Side-chain swaps in an antibody Fv designed against an Aggregatilinea response regulator

The target was a response regulator from Aggregatilinea, possibly a single domain of the full protein. Its site spanned helices and neighboring loops, where hydrophobic side chains lay among acidic, basic and polar ones.

Target sequence: MPKILVVEDDGDLLYLYGTVLTRRGYGIEPVKRSADALLHLTNEPFDLIILDIGMPDISGLRILEFTHGDARLKQIPVIVVSANEQNASSARAWGVQHFFVKPVKMQDLVTLVDRLLQSSGGETGQT

Starting Fv: VH: EVKLLESGPGLVAPSESLSITCTISGFDISKHSISWIRQPPGKGLEWLGVIKEGGSTNFNSLFKSRLSITRDNSKSQVFLEMDSLQTDDTAMYYCAKNISNILLDYWGQGTSVTVSS VL: EIVMTQSPKFMSTSIGDRVNITCKATQNIDEWLTWYQQKPGQSPQALIFLADERQTGVPARFTGSGSGTDFTLTINNVKSEDLADYFCLQVESDELTFGSGTKLEIK

Modelled complex:
């Protein structure tokens, strides 16, 4: 079962992401704070990261910096979400290929997540 | 606690303009979408439009030519403006917190607008 | 434009009954539908999103079902506080459309 780390400080939106993606058959680790996200990335594997980088604690970009600088984590696809379209260039500087402007159309997010995980998720290292 | 409160003119003459203010507390309006909805007396709900987190708008096509939605983030206020009112624009007007166009989870109590000569 | 048609427009029921309210879309909207309850003199409140996911605090006697074009809100064991108007909302498109509404009254 592919596992997704979802980093979003708004509890209602985080719950909506979790509900929509769980219905698609994915495991969800919801976190509200960048520090908790870094701890999870250090301690367990993920197949995808959905990351809000327009947050008050400014640590969203730190997560991109952290994953980009780690050979294992760098291979995890990242979808960046932001209320501010201008953050797209900052995300691209850290190798992010997928960016949504809030509010995210859930139909589009689901389509992208399925594309990213179903093309790679069938070859899990379960041994 | 999340709270939305509409305030408007109450009575408007035909052909005039409507301006309603949604005053918000309990969340940052620059990070959330706000929808406007109306309900004519004894009738159903009509979605009017939304102002998105980034400040762009989307409107119900039936009303688009007459609507404007703006905001003032420093005052935590969202504004609905509607032009060329007629008597069938008489309704209760609501603002609501909008989660990704999926869910309107918090609604104001509404403000009544009557269009009459 | 997606038109949502609800039926019945009006229903009178007794406490303890089971009630079905239907909503039909003019085109496929998958599971992208939300149900609202509006008690007399109150603003609408969300009941169910994604066609069948109960909102926090909503009693288990409210269930949603359906996908595509045909959706049902079921109220099991109707209680006096369920006296309300009920609306569906399609959320598949960027232009949201409410259903026509159903008034539920208790005999």
């Amino acid at each position: 079962m592919p596992k997704i780390l979802v980093v979003e400080d708004d509890g209602d939106l985080l719950y909506l992401y979790g509900t929509v993606l769980t219905r698609r058959g994915y495991g969800i680790e919801p976190v509200k704070r960048s520090a908790d996200a870094l701890l999870h990335l250090t301690n367990e594997p993920f197949d995808l990261i959905i990351l809000d980088i327009g947050m008050p604690d400014i640590s969203g970009l730190r997560i991109l910096e952290f994953t980009h600088g780690d050979a294992r984590l760098k291979q995890i696809p990242v979808i960046v979400v932001s209320a501010n379209e201008q953050n797209a260039s900052s995300a691209r500087a850290w190798g992010v290929q997928h960016f949504f402007v809030k509010p995210v159309k859930m139909q589009d997010l689901v389509t992208l997540v399925d594309r990213l995980l179903q093309s790679s998720g069938g070859e899990t290292g379960q041994t | 606690e999340v709270k939305l409160l509409e305030s408007g003119p109450g009575l408007v003459a035909p052909s005039e303009s409507l301006s309603i203010t949604c005053t918000i507390s309990g969340f940052d309006i620059s990070k959330h979408s706000i929808s406007w909805i109306r309900q004519p007396p004894g009738k159903g709900l009509e979605w009017l439009g939304v102002i998105k987190e980034g400040g762009s708008t989307n409107f119900n096509s039936l009303f688009k030519s007459r609507l404007s939605i703006t905001r003032d983030n420093s005052k935590s206020q969202v504004f609905l403006e509607m032009d060329s009112l007629q008597t069938d624009d008489t309704a209760m007007y609501y603002c609501a917190k909008n989660i990704s166009n999926i869910l309107l989870d918090y609604w104001g109590q509404g403000t009544s607008v009557t269009v009459s000569s | 434009e997606i038109v949502m048609t609800q039926s019945p427009k009006f229903m009178s029921t007794s406490i303890g009954d089971r009630v079905n309210i239907t909503c039909k879309a003019t085109q496929n909207i998958d599971e992208w539908l939300t149900w609202y309850q509006q008690k007399p003199g109150q603003s609408p409140q969300a009941l169910i999103f994604l066609a069948d996911e109960r909102q926090t605090g909503v009693p288990a006697r409210f269930t949603g079902s359906g996908s595509g074009t045909d959706f049902t809100l079921t109220i099991n064991n109707v209680k006096s506080e369920d006296l309300a108007d009920y609306f569906c909302l399609q959320v598949e498109s960027d232009e949201l459309t409410f259903g026509s509404g159903t008034k539920l009254e208790i005999k």

All structures were computed, and the binding effects estimated from them have not been measured. Binder residues are marked VH or VL, and residues without a chain label belong to the target. Numbering is sequential along each chain and follows no antibody scheme. Each round was made from, and compared with, the baseline, meaning the best design up to that point.

Round 1. The swap VL L50->G made predicted binding far weaker. In CDR-L2, the leucine had rested against T19, V20 and R23, with a backbone hydrogen bond to R23. The variant could not be placed reliably on the target, but glycine presumably gave up that packing and loosened the loop.

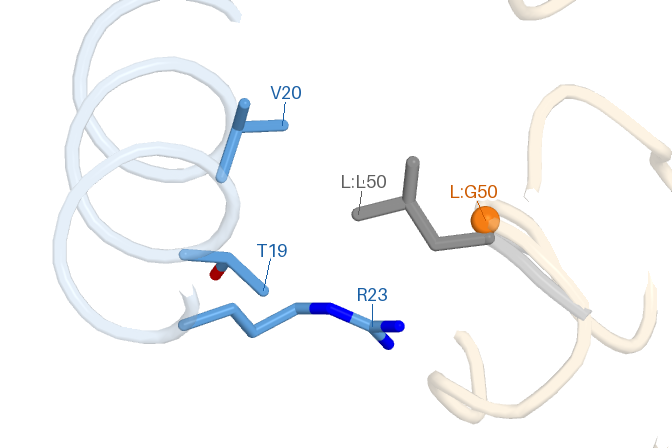
VL L50->G beside T19, V20 and R23, with the old side chain in gray, the new one in orange and target residues in blue. The close-ups each come from a single predicted structure, whose polar contacts are dashed; a bond that most other predictions lack is treated as absent in the text.

Round 2. With VL F49->L, the design ranked about the same. This framework phenylalanine had touched Y15, L16 and T19, whereas leucine reached only L16, suggesting that the ring's extra contacts contributed little. The swap was not kept.

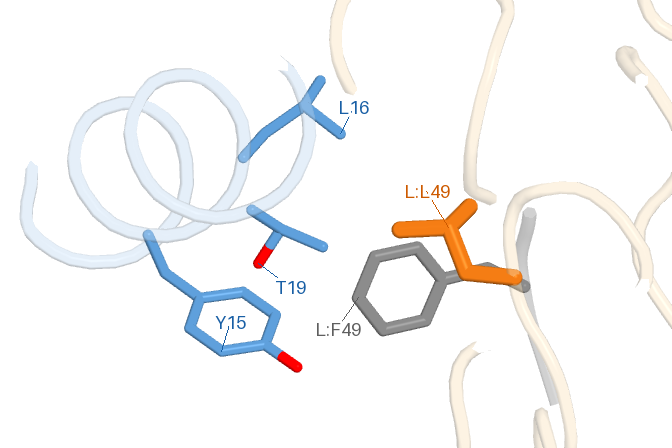
VL F49->L with target residues Y15, L16 and T19.

Round 3. VL L50->Q ranked far lower, and no dependable model of the complex emerged. Glutamine is close to leucine in size but polar. Together with the glycine result, this suggested that the surface around T19, V20 and R23 favored a nonpolar side chain.

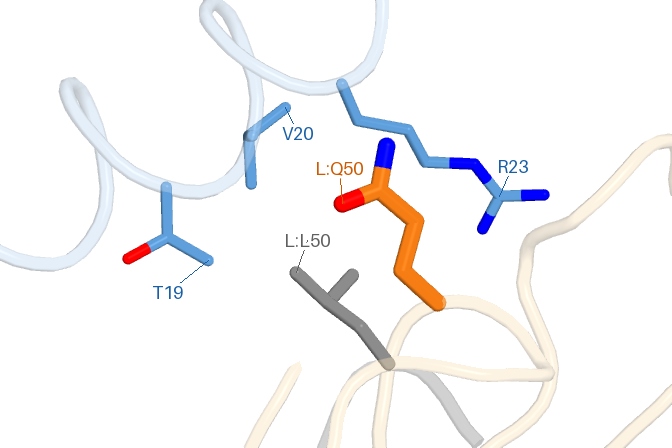
VL L50->Q near T19, V20 and R23.

Round 4. Computed binding went down sharply with VL W32->L. The CDR-L1 tryptophan had lain against M106 and Q107. The variant's position was uncertain, but leucine probably could not replace the broad, flat face of the indole ring.

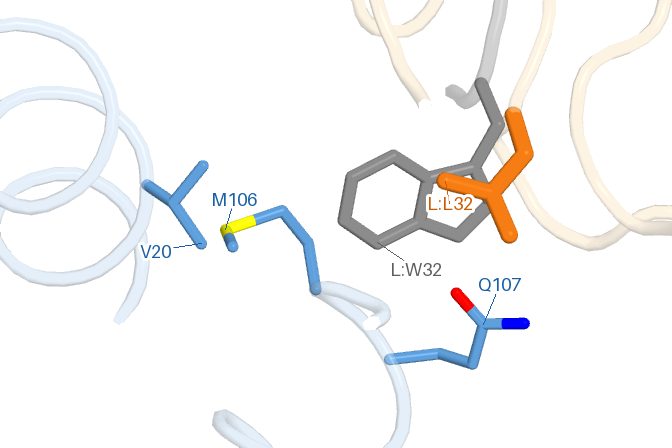
VL W32->L alongside V20, M106 and Q107.

Round 5. VH K97->N ranked far worse. The CDR-H3 lysine had formed a salt bridge with D12, a residue that also lay close to the like-charged VH D105. No trustworthy pose was obtained, but a short, neutral asparagine would remove the bridge and might leave that repulsion uncompensated.

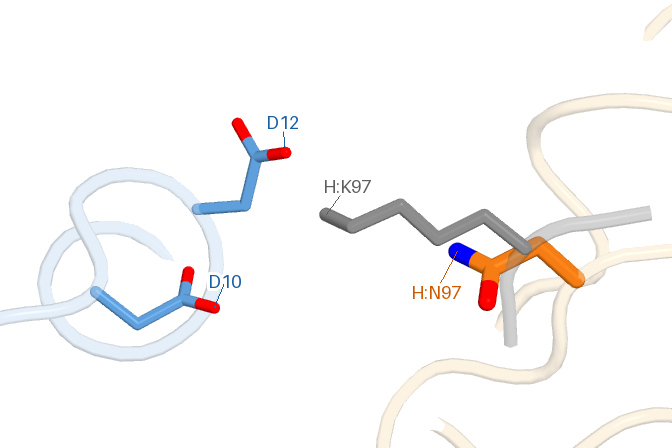
VH K97->N with the target aspartates D10 and D12.

Round 6. Together, VH S100->Y and VL E53->N gave much weaker predicted binding. The CDR-H3 serine had only grazed L13, L16, P103, V104 and M106, while the CDR-L2 glutamate had packed against T19 and R23 and paired with the arginine's charge. Crowding by tyrosine and loss of the salt bridge were both plausible causes, which could not be separated in a double variant with no reliable pose.

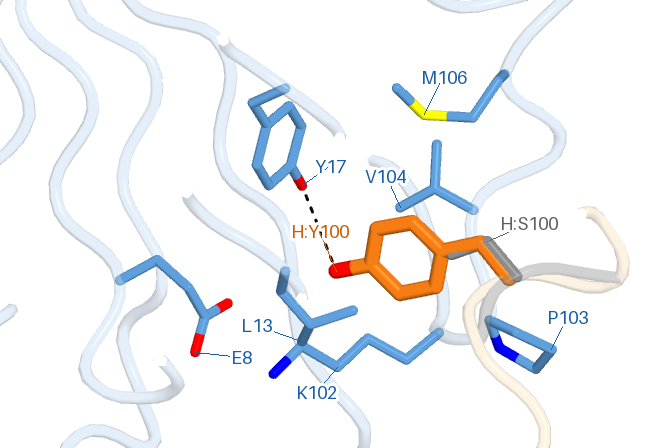
VH S100->Y among E8, L13, Y17, K102, P103, V104 and M106.

Round 7. The pair VL D52->Q and VL E53->D ranked lower. Glutamine still touched R23 but could not form the former salt bridge. The shorter aspartate kept its own bridge and its contact with T19, although neither it nor VL L50 still packed against R23. A looser hold on this arginine was the likely cost, with neither swap individually implicated.

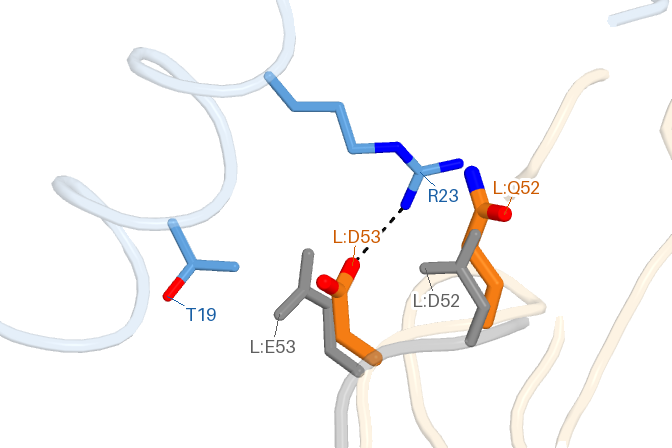
VL D52->Q and VL E53->D next to T19 and R23.

Round 8. After VH S100->I, computed binding went down steeply, and the starting design remained the baseline. Serine's light contacts had been with nonpolar residues, yet isoleucine gave no convincing complex. Matching the hydrophobicity of those neighbors was apparently not enough.

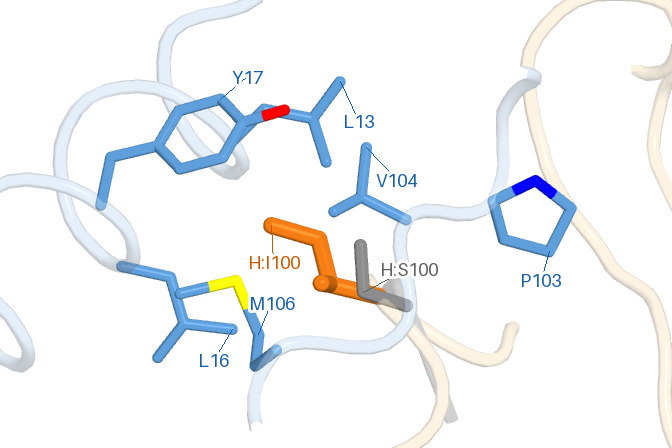
VH S100->I among L13, L16, Y17, P103, V104 and M106.

Round 9. Combining VH S100->N with VL E92->D made predicted binding stronger, and both swaps entered the baseline. Where serine had made little contact, asparagine packed against L16 and M106 and hydrogen-bonded to the backbone of V104. In CDR-L3, the aspartate preserved the glutamate's backbone hydrogen bond to Q107. Packing of VH E53 on A83 and of VH I99 on L13 was lost. The new contacts pointed toward the asparagine, but this round did not isolate its effect.

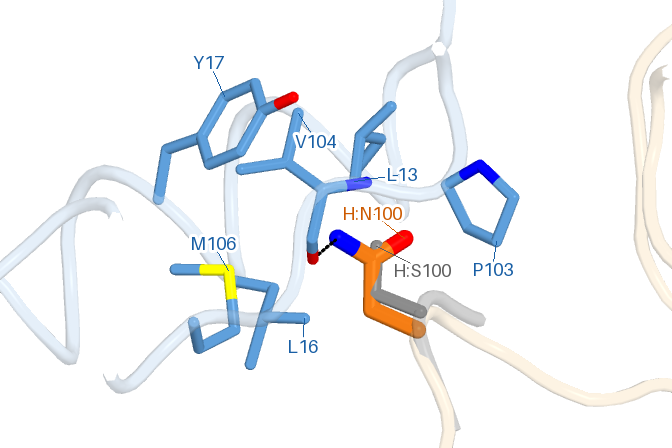
VH S100->N with L13, L16, Y17, P103, V104 and M106.

Round 10. The design carrying VH H32->Y and VH I102->N ranked far lower. In CDR-H1, tyrosine retained the histidine's hydrogen bond to D10 and added packing there. In CDR-H3, asparagine only brushed L16 and M106, against which isoleucine had packed, while VH N100 gained contact with V104. The loss of hydrophobic packing seemed the likelier cause, although neither swap was tried alone.

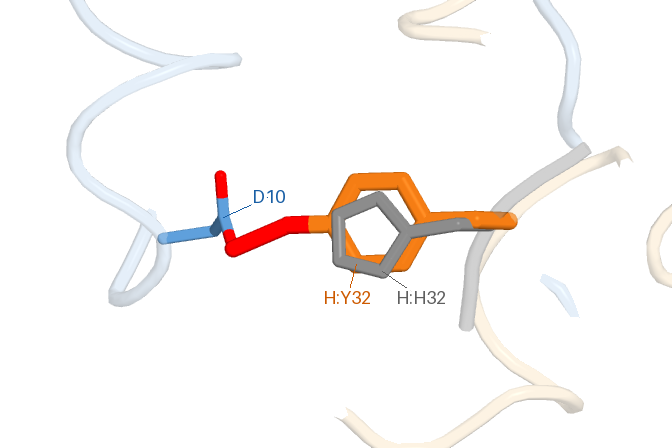
VH H32->Y beside D10.

Round 11. Predicted binding was far weaker with VL W32->N. In this baseline the tryptophan had covered V20, M106 and Q107, whereas asparagine offered only a hydrogen bond to Q107. VH N100 traded contact with M106 for P103, VH E53 left P103, and VH I99 left L16. As with leucine at this position, a smaller side chain seemed unable to stand in for the ring.

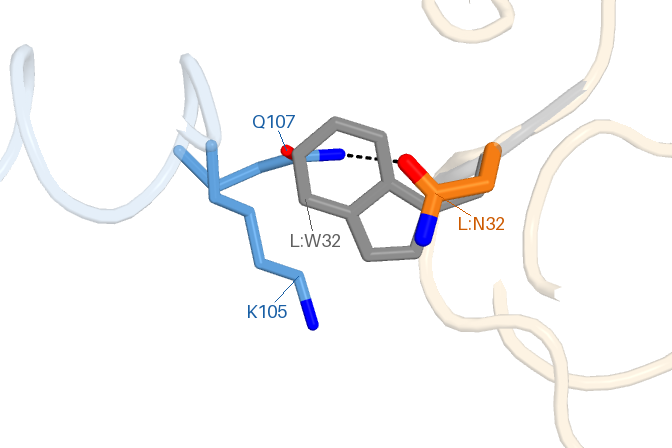
VL W32->N near K105 and Q107, with the old binder superimposed on the new pose.

Round 12. VH N100->I ranked far worse. Isoleucine packed more widely than asparagine, adding L13 and P103 to L16 and M106, but lost the hydrogen bond to the V104 backbone. Consistent with round 8, satisfying that polar backbone group appeared to matter more than adding nonpolar contact.

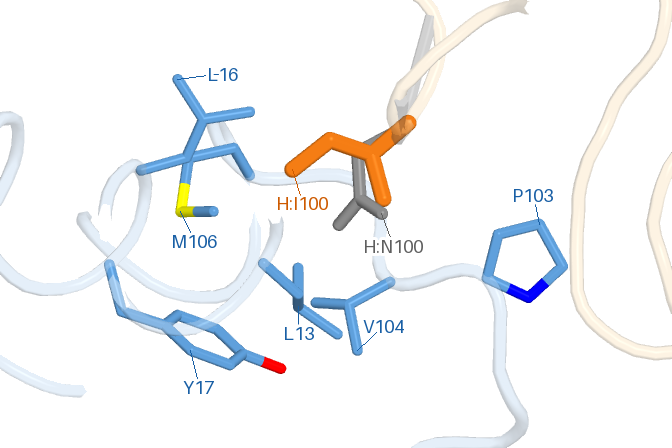
VH N100->I alongside L13, L16, Y17, P103, V104 and M106.

Round 13. Repeated on the current baseline, VL F49->L ranked higher and was carried forward. Phenylalanine had rested on Y15 and T19, whereas leucine merely skimmed these and L16. VL E53 also stopped packing against R23. The contacts did not explain the gain, but the contrast with round 2 suggested that a swap's effect can depend on the rest of the design.

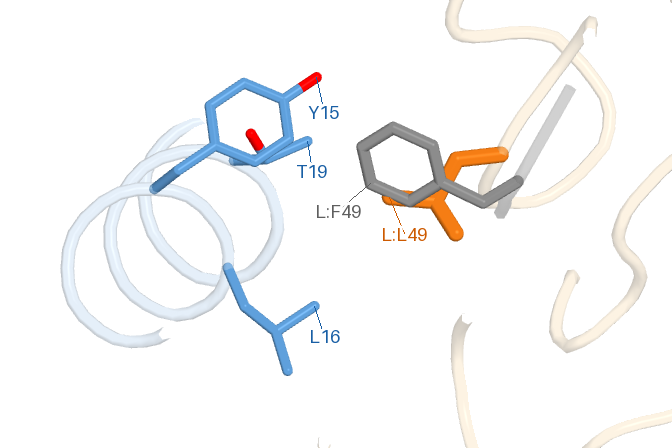
VL F49->L near Y15, L16 and T19.

Round 14. VH I99->T sent computed binding far down. The CDR-H3 isoleucine had packed against D12 and L16, and threonine touched D12 and L13 instead. A new salt bridge from VH K97 to D10 and a hydrogen bond from VL D92 to Q107 did not compensate. The larger, nonpolar side chain probably suited the surface at L16 better.

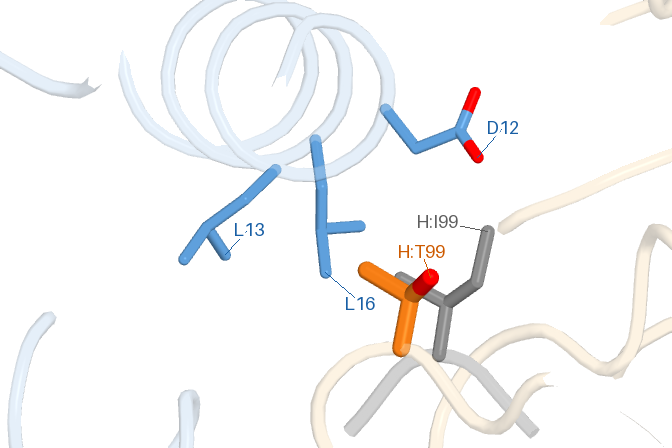
VH I99->T with D12, L13 and L16.

Round 15. With VL V91->F and VL D92->N, the design ranked far lower. Phenylalanine kept the valine's backbone hydrogen bond to Q107, and asparagine, like the aspartate in this baseline, scarcely reached K105 and Q107. VH N100 even gained packing on L13 and V104. These contacts did not account for the drop, and added bulk and lost negative charge near K105 both remained possible causes.

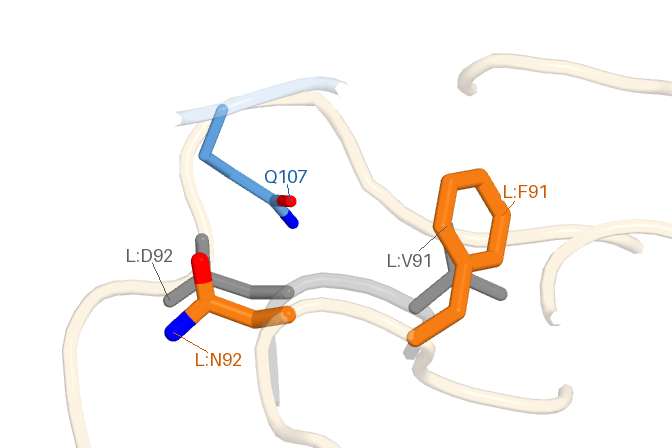
VL V91->F and VL D92->N beside Q107.

Round 16. Computed binding went up with VH H32->K, which joined the baseline. Histidine had hydrogen-bonded to D10, whereas lysine formed salt bridges with both D10 and D12. Its longer reach and full positive charge likely suited this acidic patch.

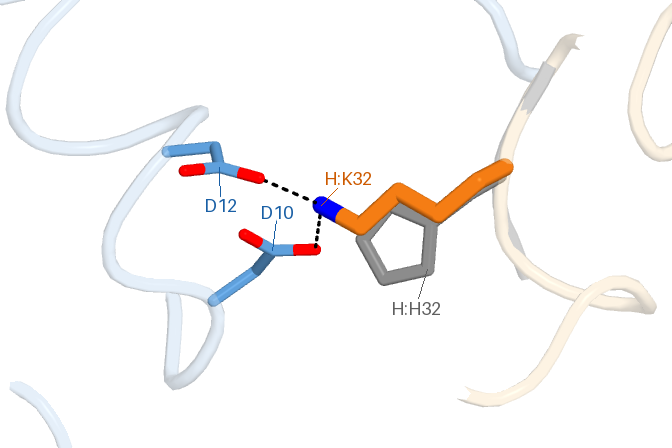
VH H32->K next to D10 and D12.

Round 17. VH K97->I ranked worse and was not kept. The salt bridge to D12 disappeared, and isoleucine made no lasting contact with the target. VH K32 also lost its bridge to D12, and VL Q55 its hydrogen bond to Y15. In return, VH D105 no longer lay close to D12, VH Y106 hydrogen-bonded to D12, VH N100 packed against M106, and VL D92 made a backbone hydrogen bond to Q107. As in round 5, positive charge facing D12 appeared hard to replace.

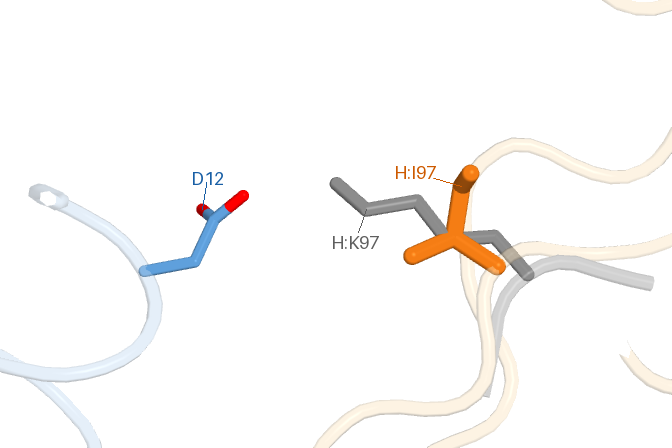
VH K97->I beside D12.

The best design overall was that of round 16, which ranked far better than the start and had a confidently predicted interface. It carried VH H32->K, VH S100->N, VL F49->L and VL E92->D.

Final Fv: VH: EVKLLESGPGLVAPSESLSITCTISGFDISKKSISWIRQPPGKGLEWLGVIKEGGSTNFNSLFKSRLSITRDNSKSQVFLEMDSLQTDDTAMYYCAKNINNILLDYWGQGTSVTVSS VL: EIVMTQSPKFMSTSIGDRVNITCKATQNIDEWLTWYQQKPGQSPQALILLADERQTGVPARFTGSGSGTDFTLTINNVKSEDLADYFCLQVDSDELTFGSGTKLEIK

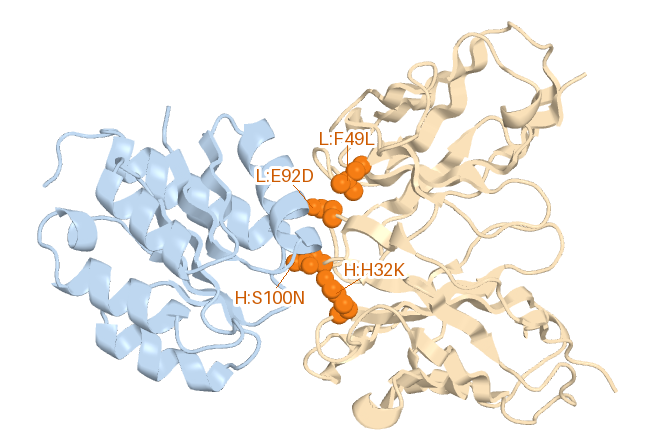
The final complex, with the target in pale blue, the binder in pale orange and side chains that differ from the start as orange spheres.

The predictions favored a binder that covered the target's hydrophobic residues and complemented the charges around them. For packing, this meant a large aromatic ring at VL 32 against V20, M106 and Q107, leucine at VL 50 against V20 and R23, and isoleucine at VH 99. Isoleucine at VH 102, on L16 and M106, probably belonged with these, although it was changed only in a pair. For charge, the models preferred lysines at VH 32 and VH 97 facing the D10 and D12 patch and, again on paired evidence, acidic residues at VL 52 and VL 53 facing R23. At VH 100 they favored a compact polar side chain able to hydrogen-bond to the V104 backbone, while VL 49 did not need an aromatic ring. They disfavored smaller or more polar replacements for the main packing residues, removal of the salt-bridging charges, and hydrophobic bulk at VH 100, even where it added contacts.